Client: The target is a bacterial protein-L-isoaspartate O-methyltransferase, an enzyme that repairs damaged proteins.

Its sequence is: MDYDRLVTHFEELDRSLFLEGEFKAYAEVDSALPIGYGQTISQPSLVLEMTRLLSPEEDSRVLEVGTGSGYQTALLAPFAKEVFTVERIRELSDQAQDRLEALGYGNIRFKVGDGSLGWPEEGPFDRIMVTAAAGRIPEELVDQMKEGGRMVIPVGPPSMQELLLVTKDLMGEVDVEAIENVRFVELKGKYGWR

The starting nanobody is: QVQLVESGGGVVQPGRSLRLSCAASGSVPFIFVMGWYRQAPGKQRELVASIEFVGDITNYADSVKGRFTISRDNSKNTMYLQMNSLKPEDTAVYYCYAKQFPPYASSYPDGEEYWGQGTQVTVSS

Co-folded model of the target and the binder:
Amino acid sequence: MDYDRLVTHFEELDRSLFLEGEFKAYAEVDSALPIGYGQTISQPSLVLEMTRLLSPEEDSRVLEVGTGSGYQTALLAPFAKEVFTVERIRELSDQAQDRLEALGYGNIRFKVGDGSLGWPEEGPFDRIMVTAAAGRIPEELVDQMKEGGRMVIPVGPPSMQELLLVTKDLMGEVDVEAIENVRFVELKGKYGWR
Amino acid sequence: QVQLVESGGGVVQPGRSLRLSCAASGSVPFIFVMGWYRQAPGKQRELVASIEFVGDITNYADSVKGRFTISRDNSKNTMYLQMNSLKPEDTAVYYCYAKQFPPYASSYPDGEEYWGQGTQVTVSS
């Protein structure tokens, strides 16, 4: 991917458009902020780094698990052929859809559901971005990765997770690299912290 | 540091109403949840009601639904609990609490919790 173009889009993307109420005033603080329903908009520098690690291409079909506010979705959309985004919470999905459509993104598909199961009807995907913490790597998501594909996913217990880069080579062999410690909200569903 | 000051407690007869207030002061930016817990003698502290500031999303214990209403003043970090149709079982010390979202958090909503000193509510004939 073109990293200079990514940084330019990141710097131009107004995070306040993805926030409500008094938290709009903190849009430029490099921190996660609450967006309601017990959920957050992620720290901007982490969003940028996860996008860089994922490294979508212009012809990439990207699955995003955890639409949230739509902020990460907005950073992905210009660098992919199509983004398929899944959100468990209907109210957040509806808000994100309204924002992203108002901002002019035309290559995003929305689904309300358990994102740990992916979106098999639209798979496989070249890139999978997971923005909530799983207890273990979901098998359905690995199965929905194309050969040559990449997935970025936080995995670990509630106290702390590791951000993992999962790659599938052209032979279908899976490699997992731990990148850094992070702390995310739970990926509610089959692969949560139960 | 966040400081929480409760007011409005007292002694009332069954069926009457009280209104509790809690004002947050100090380092109040990033407060995103406020609420009320109560503790009767010899019992564990239990959630009564909470309000999440984004969307004004409320949550109530089943024992108070339909009788209690939580609200806040958007401009003042002040939270209210309207307690109607009070029962002897509502007798407890009522504690205001708040959660403050930590600065530089990566993506986790759990924040530091702050508690008021408590205000006594006694419902007796």

Where do they meet?

Consultant: Numbering each chain sequentially, without an antibody scheme, CDR1 lies on target F23, Y26, L33 and P34, CDR2 covers F23 and P34 through G38, and CDR3 reaches S31 through P34, T40 and R183. All structures and binding effects here are computed, not measured, and may be mistaken.

Client: The first step is F30L in CDR1, where the phenylalanine rests on target Y26 and L33. What happens?

Consultant: It is predicted to be neutral, so the starting design remains the incumbent, the best so far. Leucine lies against target F23 and Y26, suggesting that a ring is dispensable here.

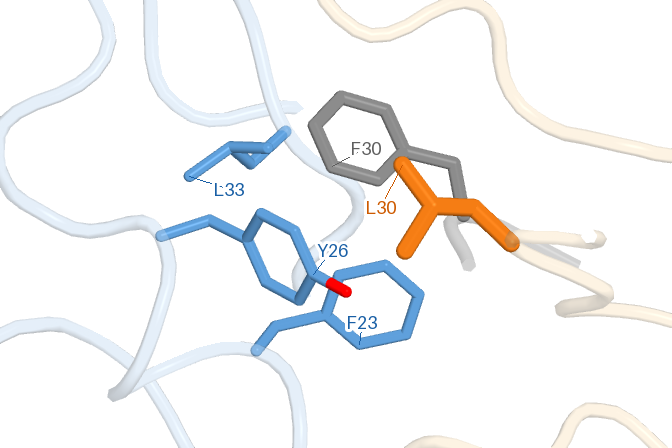
F30L beside target F23, Y26 and L33, with the old side chain gray, the new one orange and target residues blue. Only one of the repeated predictions is pictured each time, with dashes for its possible hydrogen bonds; the discussion ignores those that don't recur across predictions.

Client: What about I31V? That CDR1 isoleucine only grazes target E22 and F23.

Consultant: The prediction is level, and the incumbent stays. Valine grazes the same residues, so the missing carbon probably does little, though binder Y108 loses contact with target R183.

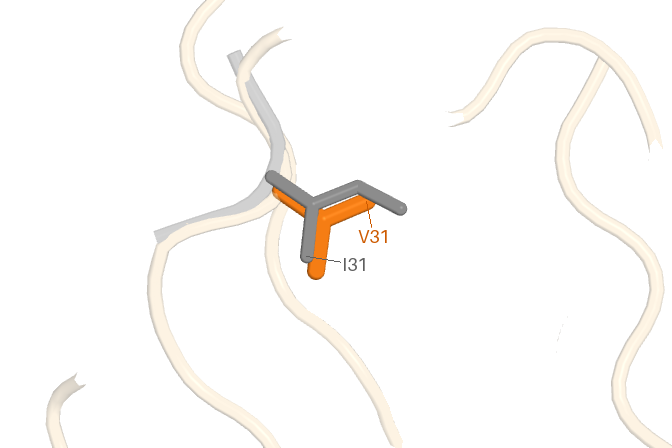
I31V, with no target residue near enough to draw.

Client: K99G replaces a CDR3 lysine that has no lasting target contact.

Consultant: It comes out far behind in the prediction, with no reliable pose. Contacts don't explain this; glycine may loosen the base of the loop.

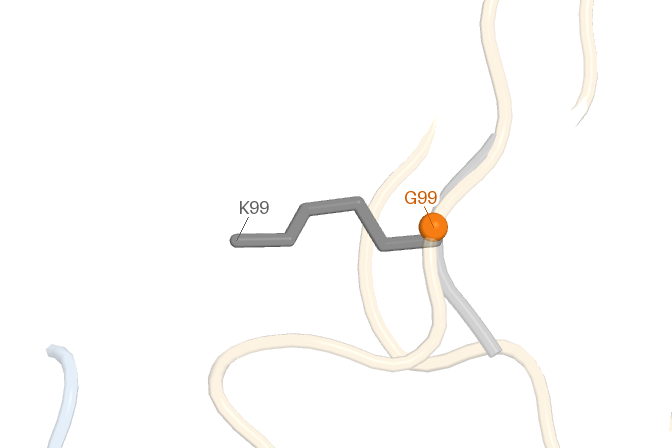
K99G overlaid on the incumbent's pose, with no target residue near enough to draw.

Client: Consider Y104K, S106H, S107H and Y108K in CDR3. Y104's backbone hydrogen-bonds to target S31 and Y108 leans on target R183, while the serines brush target A32 and, respectively, Q43 and R183.

Consultant: The set is predicted to be strongly deleterious. No convincing placement emerges. Added positive charge near target R183 could be responsible, but no substitution is isolated.

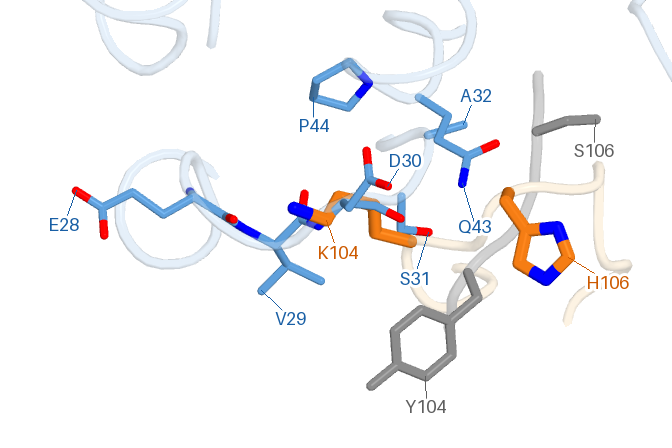
Y104K and S106H overlaid on the incumbent's pose, near target D30, S31, A32 and Q43.

Client: And I31L with P103S? I31 skims target E22 and F23, and CDR3's P103 makes no steady contact.

Consultant: This pair falls far behind in the prediction, leaving the pose uncertain. Neither original residue has much contact to lose, so altered loop shape is a possible cause.

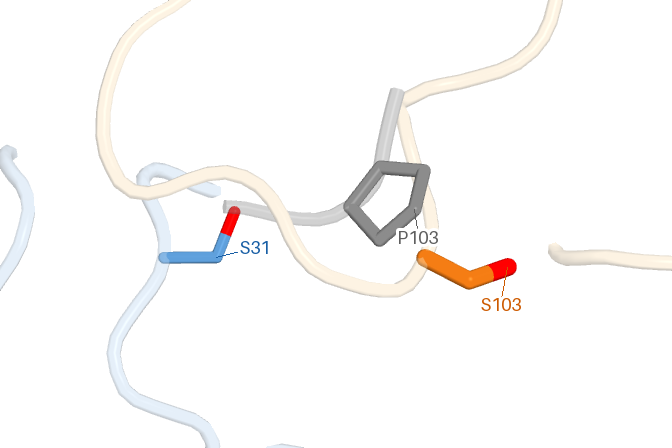
P103S overlaid on the incumbent's pose, near target S31.

Client: How about I31D, at that same lightly touching position, with Y104W, where the backbone bonds to target S31?

Consultant: It is predicted to be severely deleterious, and the binder finds no dependable pose. Aspartate might repel target E22, or tryptophan might crowd the loop; the two can't be separated.

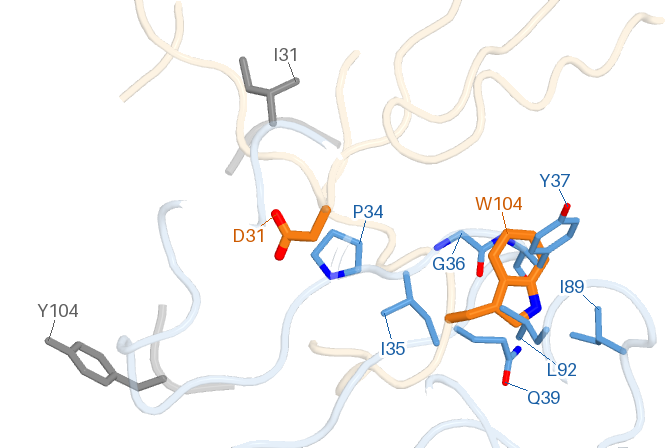
Y104W and I31D overlaid on the incumbent's pose, with target residues including P34, I35, G36 and Y37.

Client: Take F30R, I57L, Y104F and S107V. F30 touches target Y26 and L33, CDR2's I57 covers target G36 and Y37, Y104 bonds to target S31, and S107 grazes target A32 and R183.

Consultant: Together they are predicted to be neutral and aren't kept. R30 lies on target F23 and Y26, and L57 preserves isoleucine's contacts. F104 merely brushes target V29 and S31, V107 brushes target Q43 and R183, and binder F101 leaves target T40. These positions seem tolerant, unless gains and losses cancel.

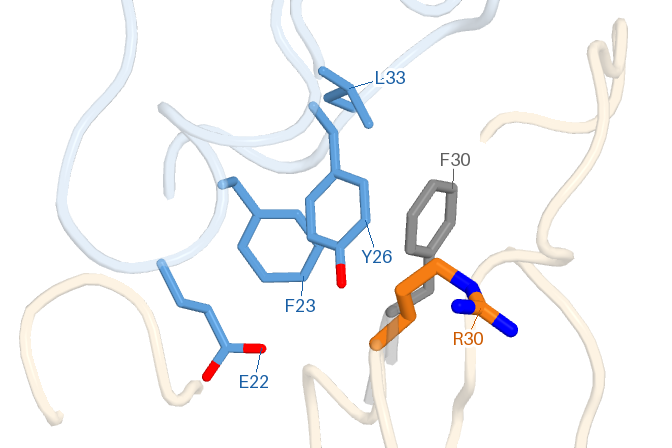
F30R beside target E22, F23, Y26 and L33.

Client: What do P103L and Y104G do? The proline has no steady partner, and the tyrosine's backbone bonds to target S31.

Consultant: They come out ahead in the prediction, giving a new incumbent. G104 keeps the bond, which needs no side chain, and L103 lightly touches target S31 and L33. Shedding a rigid proline and a bulky ring may let CDR3 settle better, though the credit belongs to the pair.

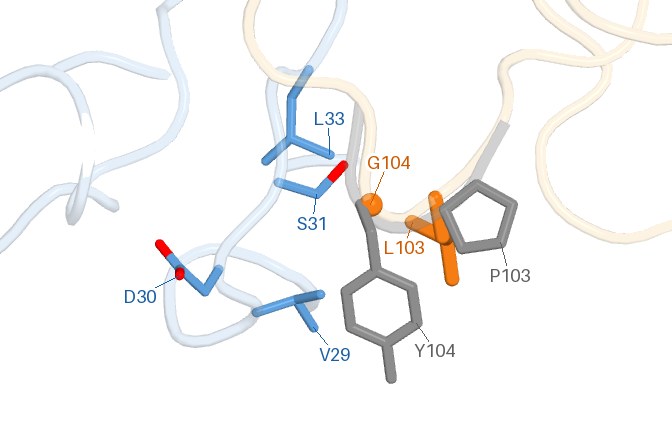
Y104G and P103L near target V29, D30, S31 and L33.

Client: On that incumbent come E52D, I57L, F101D and D110R. E52 and I57 contact target G36 and Y37, with E52 also hydrogen-bonding to the Y37 and G38 backbone. In CDR3, F101 sits on target A32, L33, P34 and T40, and D110 forms a salt bridge with target R183.

Consultant: The variant is far behind in the prediction and lacks a credible pose. Shortening CDR2's acid, charging a nonpolar contact and facing arginine with arginine could each hurt.

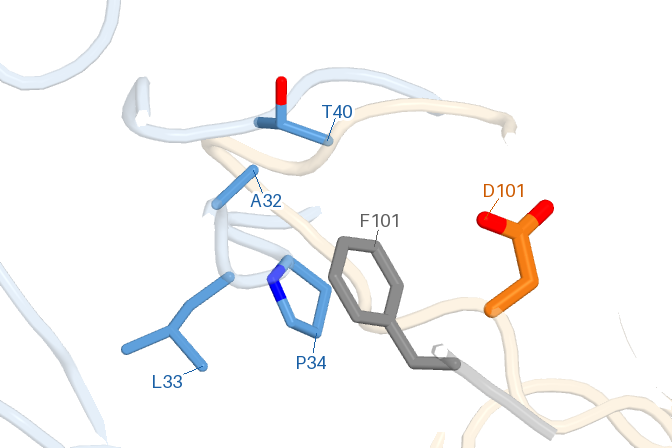
F101D overlaid on the incumbent's pose, by target A32, L33, P34 and T40.

Client: And F101D alone, replacing that ring on target A32, L33, P34 and T40?

Consultant: It too is predicted to be strongly deleterious, with no trustworthy pose, so it could account for the previous result by itself. This largely nonpolar patch probably needs covering, and burying a carboxylate is costly.

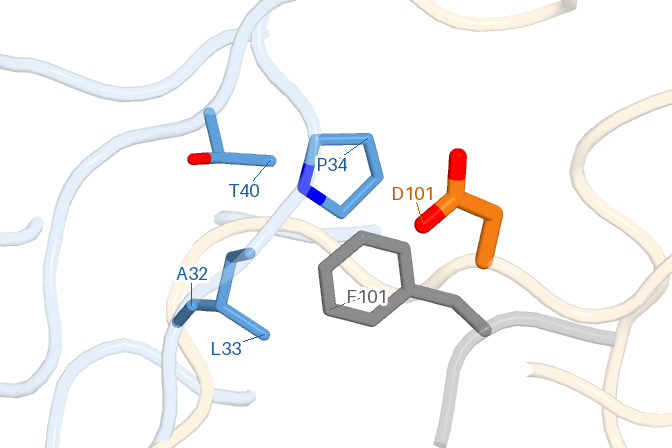
The single substitution F101D overlaid on the incumbent's pose, by target A32, L33, P34 and T40.

Client: What of S106T? The serine now shares a backbone hydrogen bond with target Q43 and also bonds to target R183's backbone.

Consultant: Predicted to be neutral, it leaves the incumbent in place. Threonine keeps the Q43 bond and adds packing there but loses the R183 bond, plausibly an even trade.

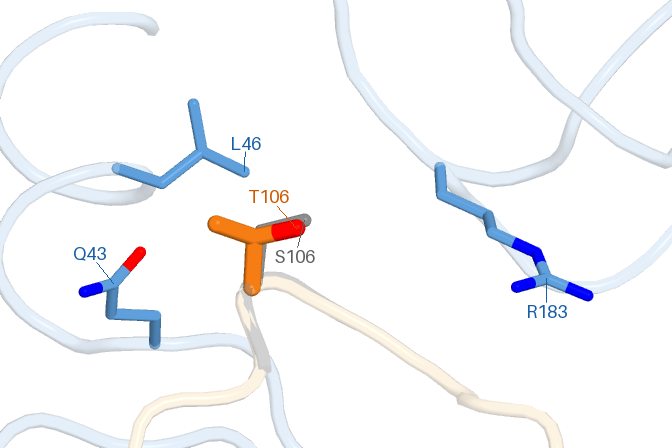
S106T near target Q43, L46 and R183.

Client: F30N changes a ring that now lies on target F23 and Y26.

Consultant: That is predicted to be beneficial and becomes the incumbent. Asparagine still touches target F23 and hydrogen-bonds to Y26. Since leucine was neutral earlier, the polar bond may matter more than the smaller size.

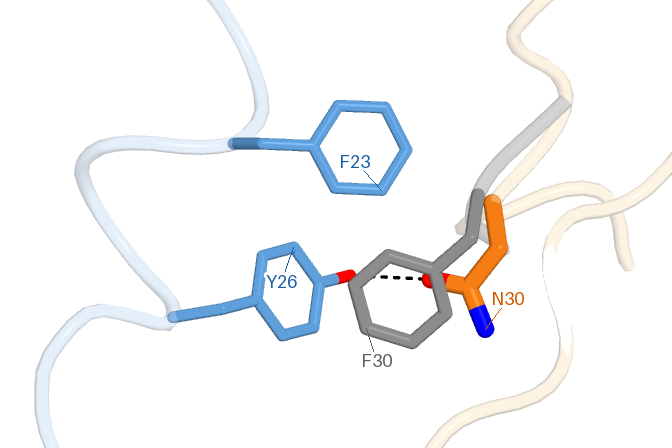
F30N beside target F23 and Y26.

Client: How do P29W and F32M fare in CDR1? P29 brushes target Y26, and F32 rests on target F23 and P34.

Consultant: They come out behind in the prediction. W29 settles on target Y26, and binder Y108 gains a backbone bond with target R183 and contact with F184, but M32 keeps only target F23. Losing the P34 contact or proline's rigidity may outweigh those gains.

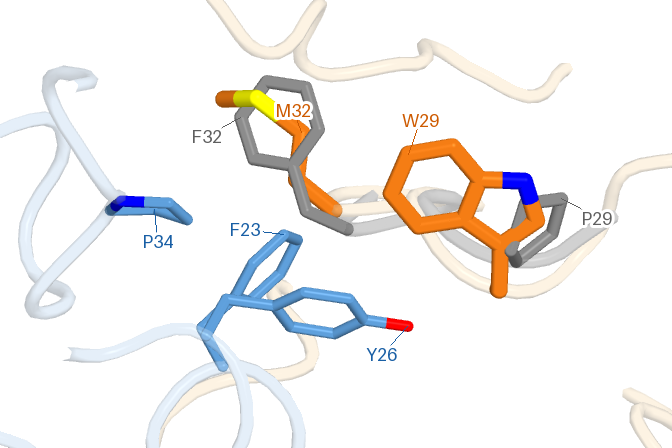
F32M and P29W near target F23, Y26 and P34.

Client: D110Y replaces the acid that pairs with target R183.

Consultant: The predicted effect is neutral, so it isn't adopted. Tyrosine lies against that arginine, and binder Y108 gains a backbone bond to it, which may offset the lost salt bridge.

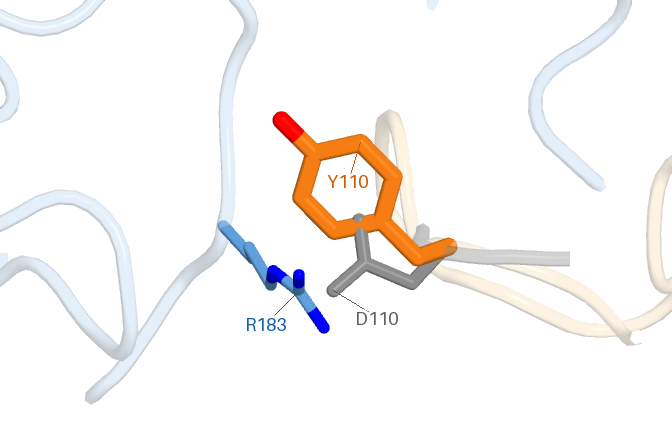
D110Y beside target R183.

Client: What about F101Y with S107D? F101 now contacts target F23, A32, L33, P34 and T40, and S107 hydrogen-bonds to target R183's backbone.

Consultant: The pair is predicted to be deleterious. Y101 bonds to target A32's backbone but leaves T40, D107 touches target R183 without serine's bond, and binder V54 loses target P34. The added polar groups may not repay their burial, though either could be responsible.

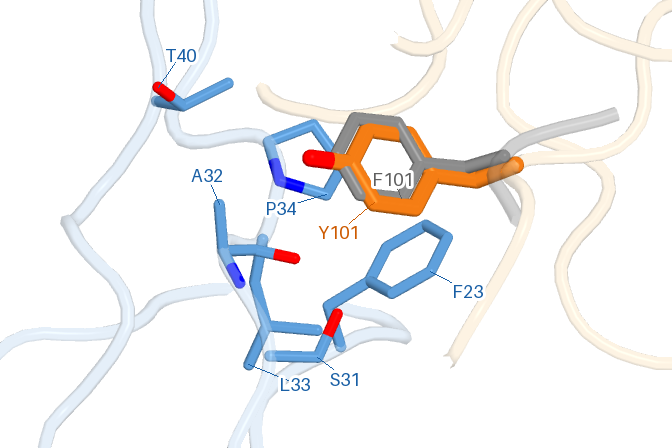
F101Y among target F23, A32, L33, P34 and T40.

Client: Consider N30D, E52A, S106G and S107F. N30 touches target F23 and bonds to Y26, E52 bonds to the target's Y37 and G38 backbone, S106 now just grazes target A32 and Q43, and S107 bonds to target R183.

Consultant: This lands far behind in the prediction, with no secure pose. Removing several hydrogen-bonding groups at once is a likely cause, but none can be singled out.

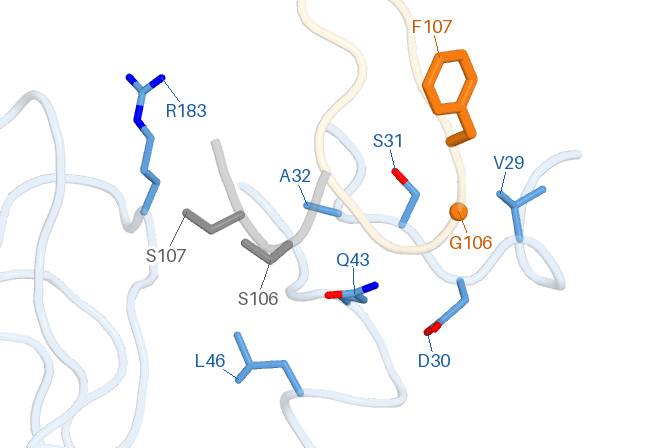
S107F and S106G overlaid on the incumbent's pose, near target A32, Q43, L46 and R183.

Client: And L103H, A105M, S107W and P109Q in CDR3? L103 rests on target Y26, A105 skims target Q43, S107 bonds to target R183, and P109 brushes that arginine.

Consultant: They are predicted to be strongly deleterious. The pose shifts: W107 spreads over target residues including L46 and E180, and Q109 bonds to target T40, Q43 and R183. H103 loses steady contact, and M105 still skims target Q43. Despite further gains by binder V54 and D110, binder N30 leaves target F23, and binder E52 and I57 leave target G36. The new contacts apparently cannot make up for disturbing the original fit.

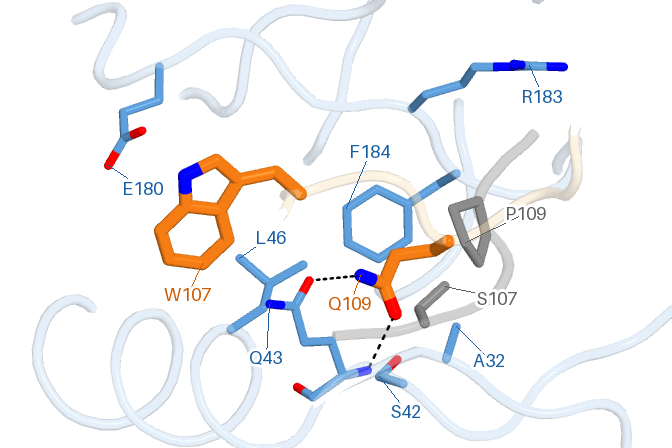
S107W and P109Q near target Q43, L46, E180 and R183, with the old binder overlaid on the new pose.

Client: How about N30L, F53K, V54P and Y108G? N30 touches target F23 and bonds to Y26. In CDR2, F53 grazes target E22, and V54 covers target P34, I35 and G36. Y108 brushes target A32, T40 and R183.

Consultant: This set comes out ahead in the prediction and is kept. L30 lies on target F23 and Y26. K53 forms a salt bridge with target E22, which binder R72 gives up, and touches F23. P54 adds target E20 and F23 to valine's contacts, while binder F32 and F101 leave F23. G108 and S107 make backbone bonds with target R183, and S107 also bonds to target S42. Charge pairing and a closer CDR3 fit may both help, but no substitution is isolated.

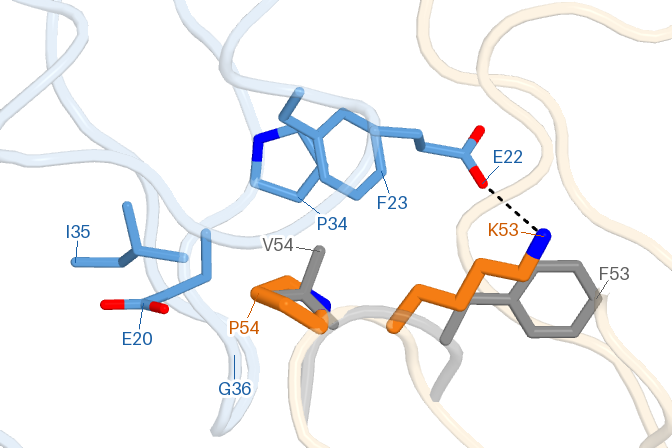
V54P and F53K near target E20, E22, F23, P34, I35 and G36.

Client: Which design is best overall?

Consultant: That one, carrying F30L, F53K, V54P, P103L, Y104G and Y108G. It comes out far ahead of the start in the prediction, with a moderately confident interface.

Its sequence is: QVQLVESGGGVVQPGRSLRLSCAASGSVPLIFVMGWYRQAPGKQRELVASIEKPGDITNYADSVKGRFTISRDNSKNTMYLQMNSLKPEDTAVYYCYAKQFPLGASSGPDGEEYWGQGTQVTVSS

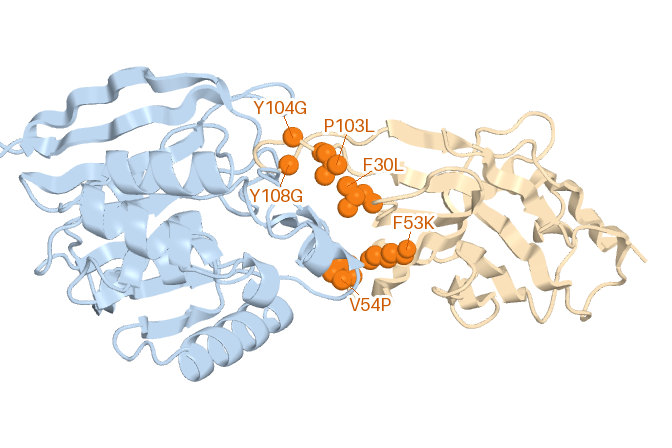
The final complex, target pale blue and binder pale orange, with side chains that differ from the start as orange spheres.

Client: What does this target want from a binder?

Consultant: The predictions favor nonpolar cover over target F23, Y26 and A32 through Y37, supplied by binder F101, F32, P54 and I57, with leucine or asparagine at 30. The best design pairs binder E52 with the target's Y37 and G38 backbone, and binder K53 with target E22. Small residues at binder 104 through 108 appear to let CDR3 hydrogen-bond along target S31, A32, T40, S42, Q43 and R183. The predictions most clearly disfavor aspartate at binder 101 and glycine at 99. With less certainty, since these come only in combinations, they disfavor large aromatics at 107 and clustered positive charge in CDR3.